Scientist: The site begins at an exposed methionine, the very first residue of the target sequence, which comes from a Flavobacteriales 2Fe-2S ferredoxin-type domain-containing protein.

The target is: MHHLSVKEDESILDAALDAGIDAPYSCQGGVCATCMAKVIDGAAKLTKNMVLTDSEIADGMILTCQAHPITPTMIINYDDI

The starting antibody Fv is: VH: QVQLVQSGAEVKKPGSSVKVSCKASGGTLSTSAVSWVRQAPGQGLEWMGWIKPFRGTTNYAQKFQGRVIITADESSNTAYMELNSLKSEDTAVYYCAKGSGQIIITDEPGSFDALDIWGQGTMVTVSS VL: DIVLTQTPLSLPVSLGDQASISCRSSQSLLDSYGNSILHWYLQKPGQSPKLLIYKVSDRFSGVPDRFSGSGSGTDFTLKISRVEAEDLGVYFCSQSDEDLRFTFGAGTKLELK

Predicted structure:
């Protein structure tokens, strides 16, 4: 498991990559699902989303390349998608 | 949860090589580095190196530099550790280990990883 | 290379005893944010190691609150308030650096008297 902080001007994916996490990505533009993860606790906003359905969002799916935390803490999981 | 399943025990002669596999199930092999850690009988844990599977980059402990090769195949969700020029001192259980794909995000600056998923281990015996 | 020295190497106990295990680092483990990146693992007989405590004092999921970790910089301690049979095994301290290079202490065997 990993522990990190996310700056206001970066996505969750950007913070993960800066921390040396081998996080998957492709487009980084919200047009593919390669960077997808599930929110277990907390919440994030997405700046773009061209691929996740309303049902997937309701289930806690995010695109980490477009996601920014809106709660002081979050737990996400790449294995639970 | 991700599980790591390793290949079976091996008996090898000095001077030969061994290649141990580590397959992830119930999740992806990527997101965190896959480490290889060995344990000689009755001894402690010795970190050998890691691979970042998505990028393919590696980092080896100095003691094993030049003898160990760690690889990953994303399509089969499997990592491999090859140890060359085996000696009797290389007799050990070899583990693969990684962090889960769980990320805890807080306001506290800094980051780390920990090895919270371990394979069952592969006994490699080197004898003449 | 960072060396982690554990004491004692063997710790005989009776069930219900308090146990204390020390890990000393050859160099400070403080990062630039003031965190010490030190972890504790338990290896029960015949099993793979399991993460017990991370970042000095944080209990991993499912770890009972009788386990506590403390320390900073170079000196770290794992305590078990009341030893149970399931706690027997070998305890390893571990550190990782910014490149995720791990090292381990030699281990402390917690065993019945």
């Amino acid at each position: 498991m990993h522990h990190l902080s996310v700056k206001e001007d970066e996505s969750i994916l950007d913070a993960a990559l800066d921390a040396g996490i081998d996080a998957p990505y492709s487009c980084q533009g919200g047009v593919c699902a390669t960077c997808m993860a599930k929110v277990i606790d907390g919440a994030a906003k997405l700046t773009k989303n061209m691929v996740l359905t309303d049902s997937e969002i309701a289930d806690g799916m995010i695109l980490t390349c477009q996601a920014h935390p809106i709660t002081p803490t979050m737990i996400i999981n790449y294995d639970d998608i | 949860q991700v599980q790591l399943v390793q290949s079976g025990a091996e008996v090898k002669k000095p001077g030969s090589s061994v290649k141990v596999s580590c397959k992830a199930s119930g999740g992806t092999l990527s997101t965190s580095a896959v480490s290889w850690v060995r344990q000689a009988p009755g001894q402690g844990l010795e970190w050998m190196g890691w691979i970042k599977p998505f990028r393919g980059t590696t980092n080896y402990a100095q003691k094993f530099q030049g003898r160990v090769i760690i690889t990953a195949d994303e399509s089969s969700n499997t990592a491999y550790m090859e140890l060359n020029s085996l000696k009797s001192e290389d007799t050990a259980v070899y583990y693969c280990a990684k962090g889960s794909g769980q990320i805890i995000i807080t306001d506290e600056p800094g980051s780390f990883d920990a090895l919270d998923i371990w394979g069952q281990g592969t006994m490699v015996t080197v004898s003449s | 290379d960072i060396v982690l020295t554990q004491t004692p190497l063997s710790l005989p106990v009776s069930l219900g005893d308090q146990a204390s295990i020390s890990c000393r680092s050859s160099q400070s483990l403080l990062d630039s944010y003031g965190n010490s990146i030190l972890h504790w693992y338990l290896q029960k007989p015949g099993q793979s190691p399991k993460l017990l405590i991370y970042k000095v004092s944080d209990r991993f999921s499912g770890v009972p609150d009788r386990f506590s970790g403390s320390g900073s910089g170079t000196d770290f301690t794992l305590k078990i308030s009341r030893v149970e049979a399931e706690d027997l095994g070998v305890y390893f301290c571990s550190q990782s650096d910014e490149d995720l290079r791990f090292t381990f202490g030699a281990g402390t065997k917690l065993e019945l008297k």

Colleague: All structures and binding outcomes here are predicted rather than measured. Numbering runs sequentially along each chain, and residues without a VH or VL label are the target's. CDR-H3 pairs its backbone with target strands, CDR-H1 and CDR-H2 reach Asp22 and Asp79, and VL touches that methionine, Met1.

Scientist: What does VH G101H + VH G110R + VL Y54R do?

Colleague: Computed binding goes down sharply, and no reliable complex emerges. VH Gly101 normally hydrogen-bonds to Tyr78 and Asp79, VH Gly110 skims His3 through Ser5, and VL Tyr54 rests on Met1. Any of the three substitutions could be responsible.

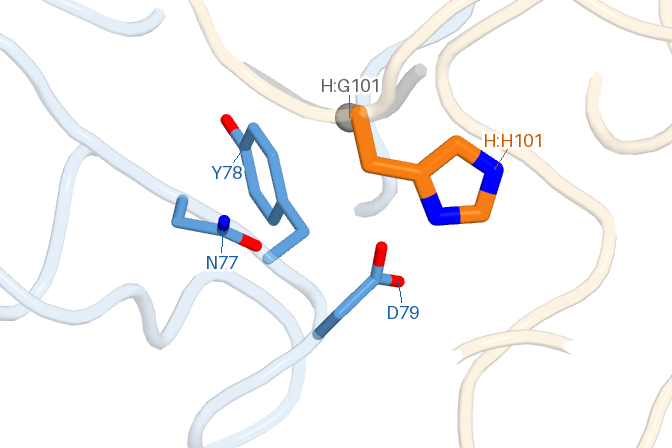
VH G101H near Tyr78 and Asp79, with the old side chain gray, the new one orange and target residues blue. Throughout, dashed lines are the polar contacts of just the one model drawn; the text follows the consensus of the predictions, so the two can differ.

Scientist: And VH T31S + VH R55M + VH D113S?

Colleague: It ranks better and becomes the working design. VH Ser31 trades contacts with Asp22 and Tyr78 for a hydrogen bond to Asp79. VH Met55 gives up the salt bridge to Asp22 but keeps the backbone bond. VH Ser113 adds a hydrogen bond to His2, where aspartate only packed. The credit can't be divided, but that salt bridge appears dispensable.

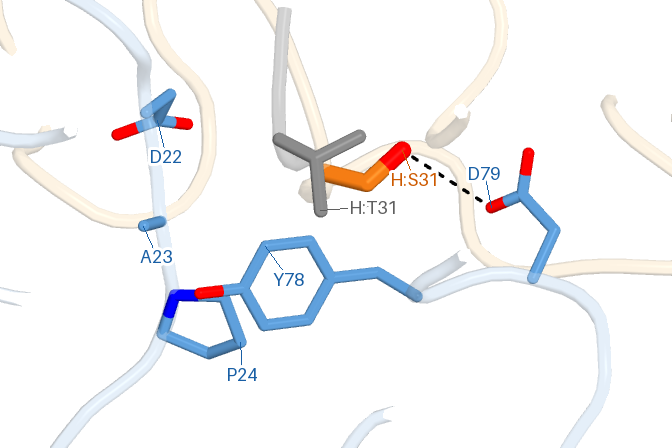
VH T31S with Asp22, Tyr78 and Asp79.

Scientist: From there, what about VH S31R + VH Q102I + VH F112Y?

Colleague: The predicted effect is negative. VH Arg31 lies against Pro24 and Tyr78 instead of bonding to Asp79. VH Ile102 loses glutamine's contact with Ile75, and VH Tyr112 holds His3 but releases Met1. Each loss might contribute.

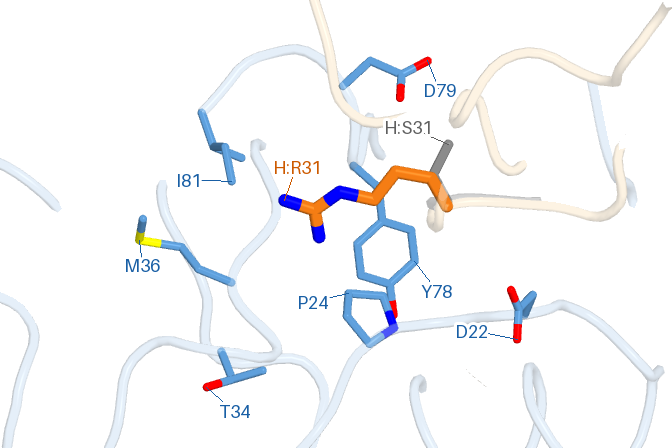
VH S31R beside Pro24, Tyr78 and Asp79.

Scientist: How does VH S32R + VH A114S + VL Y54S fare?

Colleague: Far worse in the ranking. VH Arg32 only grazes His2, where serine packed. Neither new serine holds the target steadily, so the VH Ala114 backbone bond and VL Tyr54 packing on Met1 both disappear. A new salt bridge from VH Lys98 to Asp79 doesn't compensate.

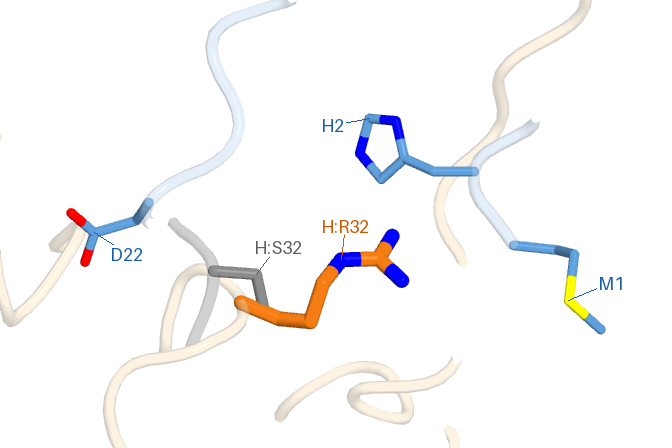
VH S32R with Met1, His2 and Asp22.

Scientist: What happens with VH S31K + VH P53V + VH T106L?

Colleague: It is predicted to be strongly deleterious, with no dependable pose. VH Ser31 bonds to Asp79 in the working design, while VH Pro53 hardly reaches Asp22. VH Thr106 bonds to His3 and Leu4, and leucine lacks its hydroxyl, one possible cause among several.

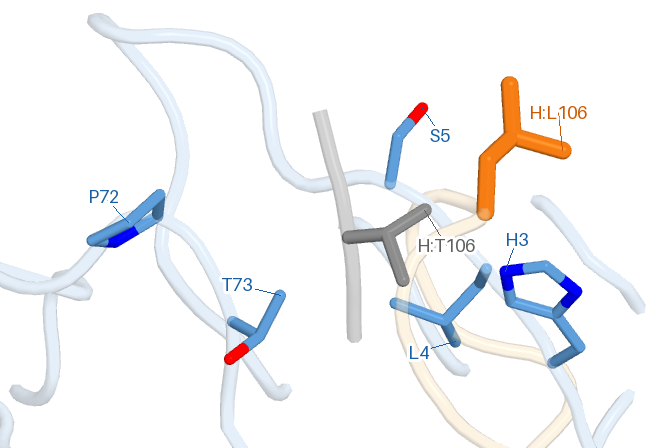
VH T106L overlaid on the earlier pose, near His3, Leu4 and Thr73.

Scientist: Take VH E108L + VH A114W + VL Y54F.

Colleague: Computed binding drops steeply, and the model can't place the antibody with confidence. VH Glu108 is peripheral, near His3 and Ser5, but VH Ala114 and VL Tyr54 both meet Met1. Tryptophan may crowd that corner, though it isn't tested alone.

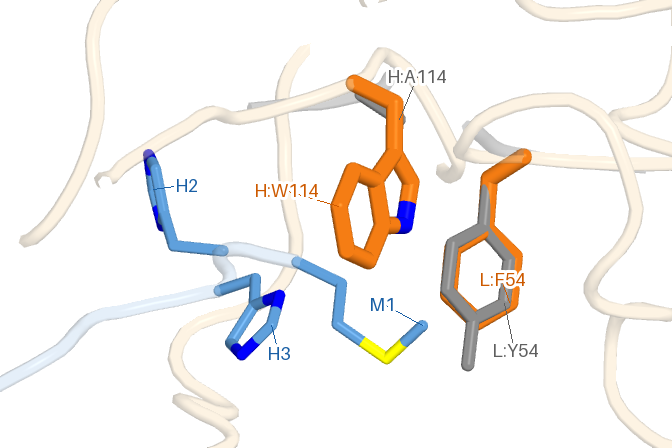
VH A114W and VL Y54F around Met1, His2 and His3.

Scientist: What about VH Q102F by itself?

Colleague: That ranks worse. The phenylalanine keeps glutamine's backbone bond to His2 and its packing on Ile75, and even adds Asn77. The contacts don't explain the decline, so the working design keeps glutamine despite the ring touching more.

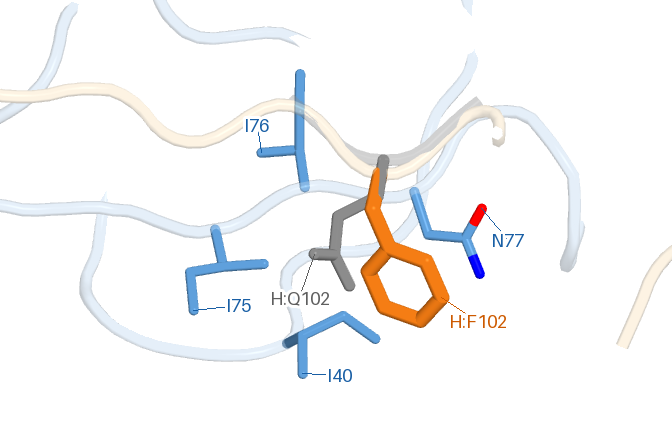
VH Q102F beside Ile75 and Asn77.

Scientist: And VH S30A + VH G99N + VH I105L?

Colleague: The predicted effect is strongly negative, leaving no trustworthy pose. VH Ser30 only brushes Asp22, and VH Gly99 does the same with Met1 and His2. VH Ile105, however, nestles among Leu4, Val6, Ile12 and Met74. Leucine's different branching might fit poorly, or losing the glycine might strain the loop.

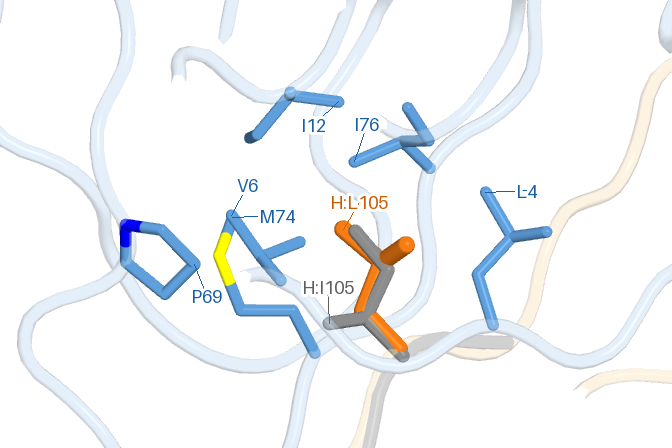
VH I105L among Leu4, Val6, Ile12 and Met74.

Scientist: What does VH G101N give?

Colleague: Computed binding goes up, and this variant becomes the working design. Asparagine preserves the backbone bond to Tyr78, while its side chain hydrogen-bonds to and packs against Asp79. An amide is a good donor for an acidic residue, which plausibly explains the gain. Neighbors adjust too: VH Ser31 leaves Asp79 for Tyr78, and VH Ser32 bonds to His2.

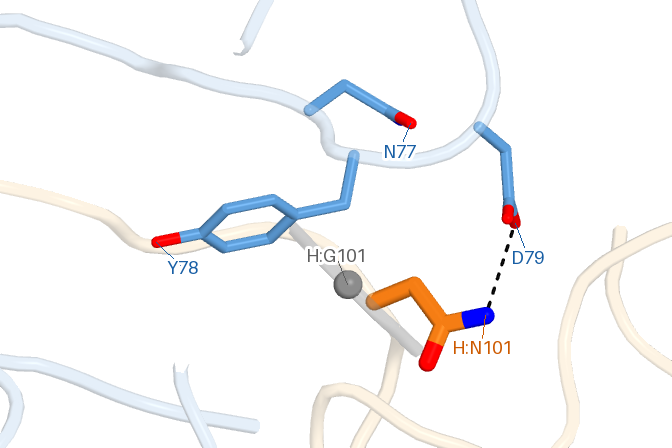
VH G101N with Asn77, Tyr78 and Asp79.

Scientist: How about VL Y54E?

Colleague: It is predicted to be deleterious. This framework tyrosine packs against Met1 and His3, whereas glutamate scarcely reaches them. VH Phe112 and VL Leu51 also lose Met1. A broad ring probably shelters methionine better than a charged carboxylate can.

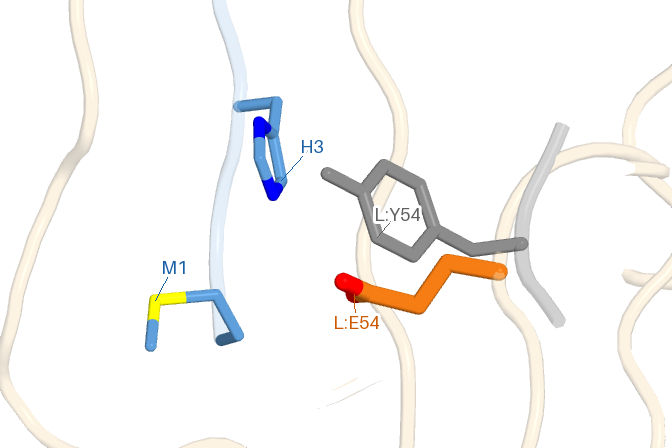
VL Y54E next to Met1 and His3.

Scientist: And VH T106I?

Colleague: It ranks far worse, with no credible complex. In the current working design, VH Thr106 shows just a backbone bond to Leu4, so its contacts don't account for this. Both isoleucine and the earlier leucine replace a small polar side chain with a larger hydrophobic one, which may disturb the loop's shape.

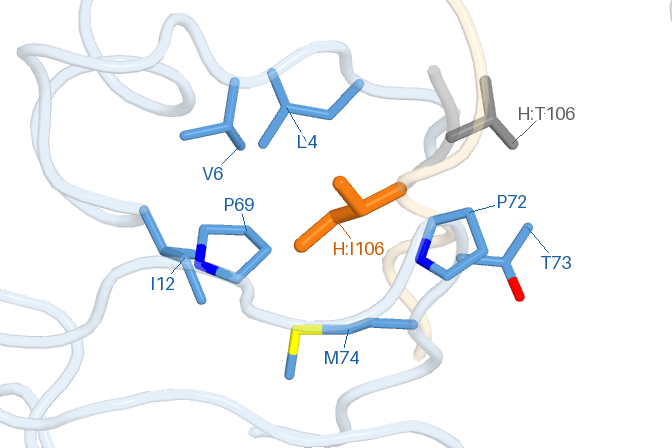
VH T106I near Leu4, Pro72, Thr73 and Met74.

Scientist: What is the outcome for VH S31V?

Colleague: It is predicted to be neutral, so serine stays. Valine makes the same backbone bond to Asp22 and the same contact with Tyr78. The hydroxyl seems unnecessary here.

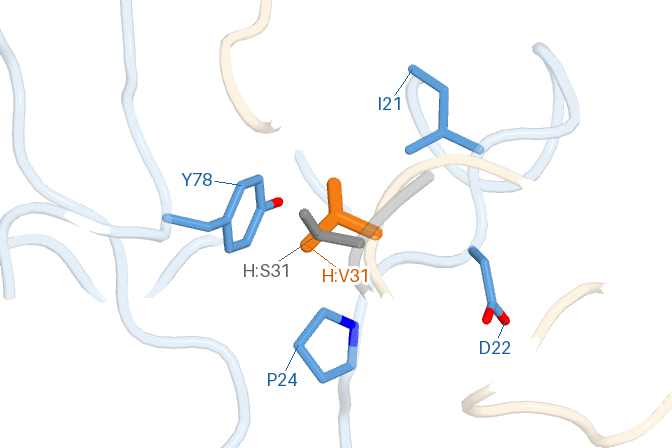
VH S31V with Asp22, Pro24 and Tyr78.

Scientist: Consider VH T28Y + VH N101Q + VH I104D.

Colleague: Computed binding falls a long way, and the pose becomes uncertain. VH Thr28 and VH Asn101 both normally bond to Asp79. VH Ile104 pairs with the His2 and Leu4 backbone while lying on His3. Aspartate is a poor strand former and could weaken that pairing, but the Asp79 partners change too.

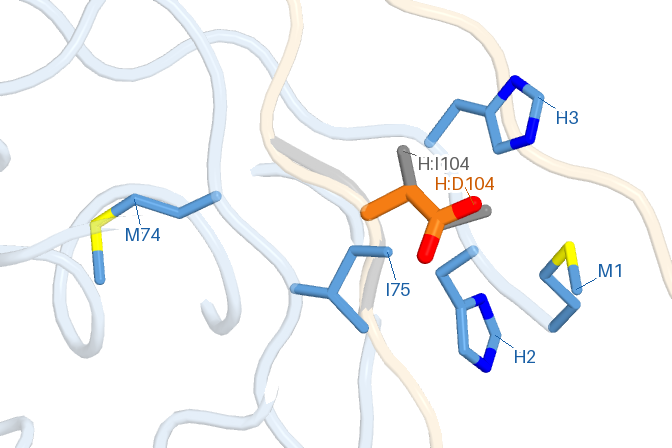
VH I104D near His2, His3 and Ile75.

Scientist: What about VH S31K + VH F54M + VH F112H?

Colleague: The ranking is much worse. VH Lys31 gains Pro24 but loses the Asp22 backbone bond. VH Met54 retains Pro24, yet drops phenylalanine's contacts with Tyr25 and Thr34. VH His112 keeps the old contacts and adds a bond to His3. The losses look like the likelier cause, though none is isolated.

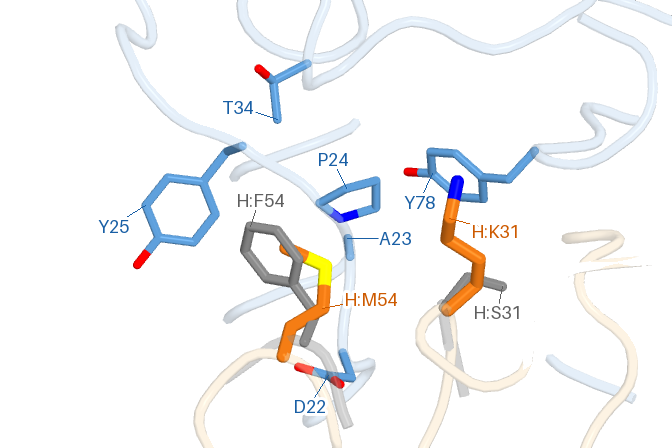
VH F54M and VH S31K around Asp22, Pro24, Tyr25 and Tyr78.

Scientist: And VH G99T + VH I103N + VH P109A?

Colleague: A large negative effect is predicted, without a convincing pose. VH Gly99 and VH Pro109 make only glancing contacts, though they may shape the loop. VH Ile103 sits among Leu4, Ile21, Ile76 and Tyr78. Burying a polar amide there is likely costly, making it my main suspect.

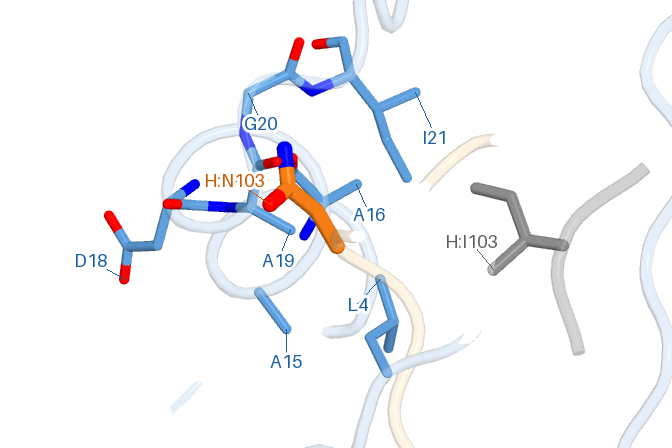
VH I103N overlaid on the earlier pose, near Leu4, Ala16 and Ile21.

Scientist: How does VH S32T + VH D107G + VL L100F do?

Colleague: Computed binding goes down substantially. VH Thr32 touches His2 without serine's hydrogen bond. VH Gly107 keeps the backbone bond to Pro72 but loses the packing, while VL Phe100 meets Gly20 as leucine does. Backbone bonds from VH Ser100 to His2 and VH Gly110 to Ser5 also vanish, suggesting that CDR-H3 shifts.

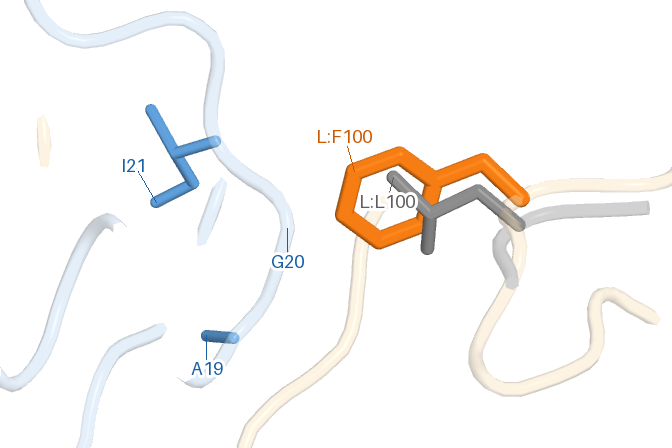
VL L100F beside Ala19, Gly20 and Ile21.

Scientist: And VH S32R alone?

Colleague: It ranks far worse. Arginine still bonds to His2 and adds packing on His2 and Ile21. But VH Ser100 loses its His2 bond, VL Leu51 leaves Met1, and VL Leu100 leaves Gly20. The bulkier side chain probably displaces its neighbors. That same His2 bond disappears in every variant at this position.

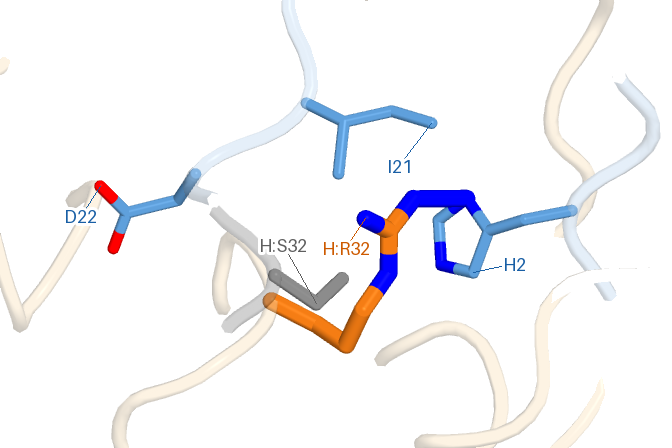
VH S32R with His2, Ile21 and Asp22.

Scientist: Which design comes out best overall?

Colleague: The one carrying VH T31S + VH R55M + VH G101N + VH D113S. It ranks far better than the start, with a confidently predicted interface.

Its sequence is: VH: QVQLVQSGAEVKKPGSSVKVSCKASGGTLSSSAVSWVRQAPGQGLEWMGWIKPFMGTTNYAQKFQGRVIITADESSNTAYMELNSLKSEDTAVYYCAKGSNQIIITDEPGSFSALDIWGQGTMVTVSS VL: DIVLTQTPLSLPVSLGDQASISCRSSQSLLDSYGNSILHWYLQKPGQSPKLLIYKVSDRFSGVPDRFSGSGSGTDFTLKISRVEAEDLGVYFCSQSDEDLRFTFGAGTKLELK

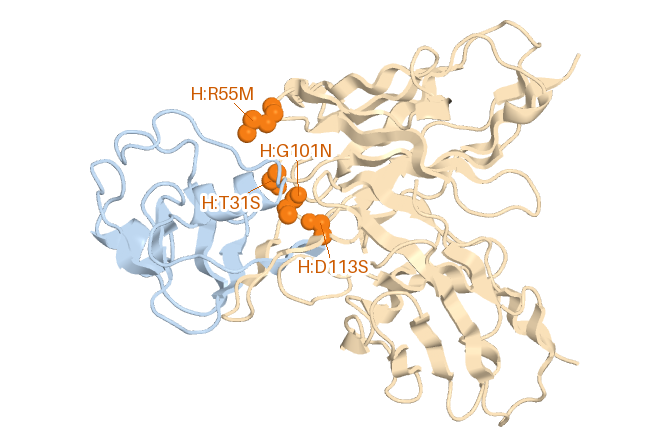
The final complex, with the target pale blue, the binder pale orange and side chains that differ from the start as orange spheres.

Scientist: So what does this target want from a binder?

Colleague: The predictions favor a CDR-H3 that pairs backbone to backbone with Met1 through Ser5, and with Met74, Ile76 and Tyr78. VH Ile103 and VH Ile105 fill the hydrophobic space between those stretches, with VH Ile104 lying on His3. The evidence for those isoleucines comes from contacts and combined substitutions.

Single substitutions support asparagine at VH 101 for Asp79, glutamine at VH 102, threonine at VH 106, a small serine at VH 32 beside His2, and tyrosine at VL 54 over Met1. VH 31 accepts serine or valine. The best model also places VH Phe54 on Pro24 and Tyr25, VH Phe112 on Met1 and His3, and VH Ser113 against His2.

The predictions disfavor arginine at VH 32, glutamate at VL 54, phenylalanine at VH 102 and a larger hydrophobic residue at VH 106. Extra contacts alone don't raise computed binding, especially when the surrounding backbone bonds are lost.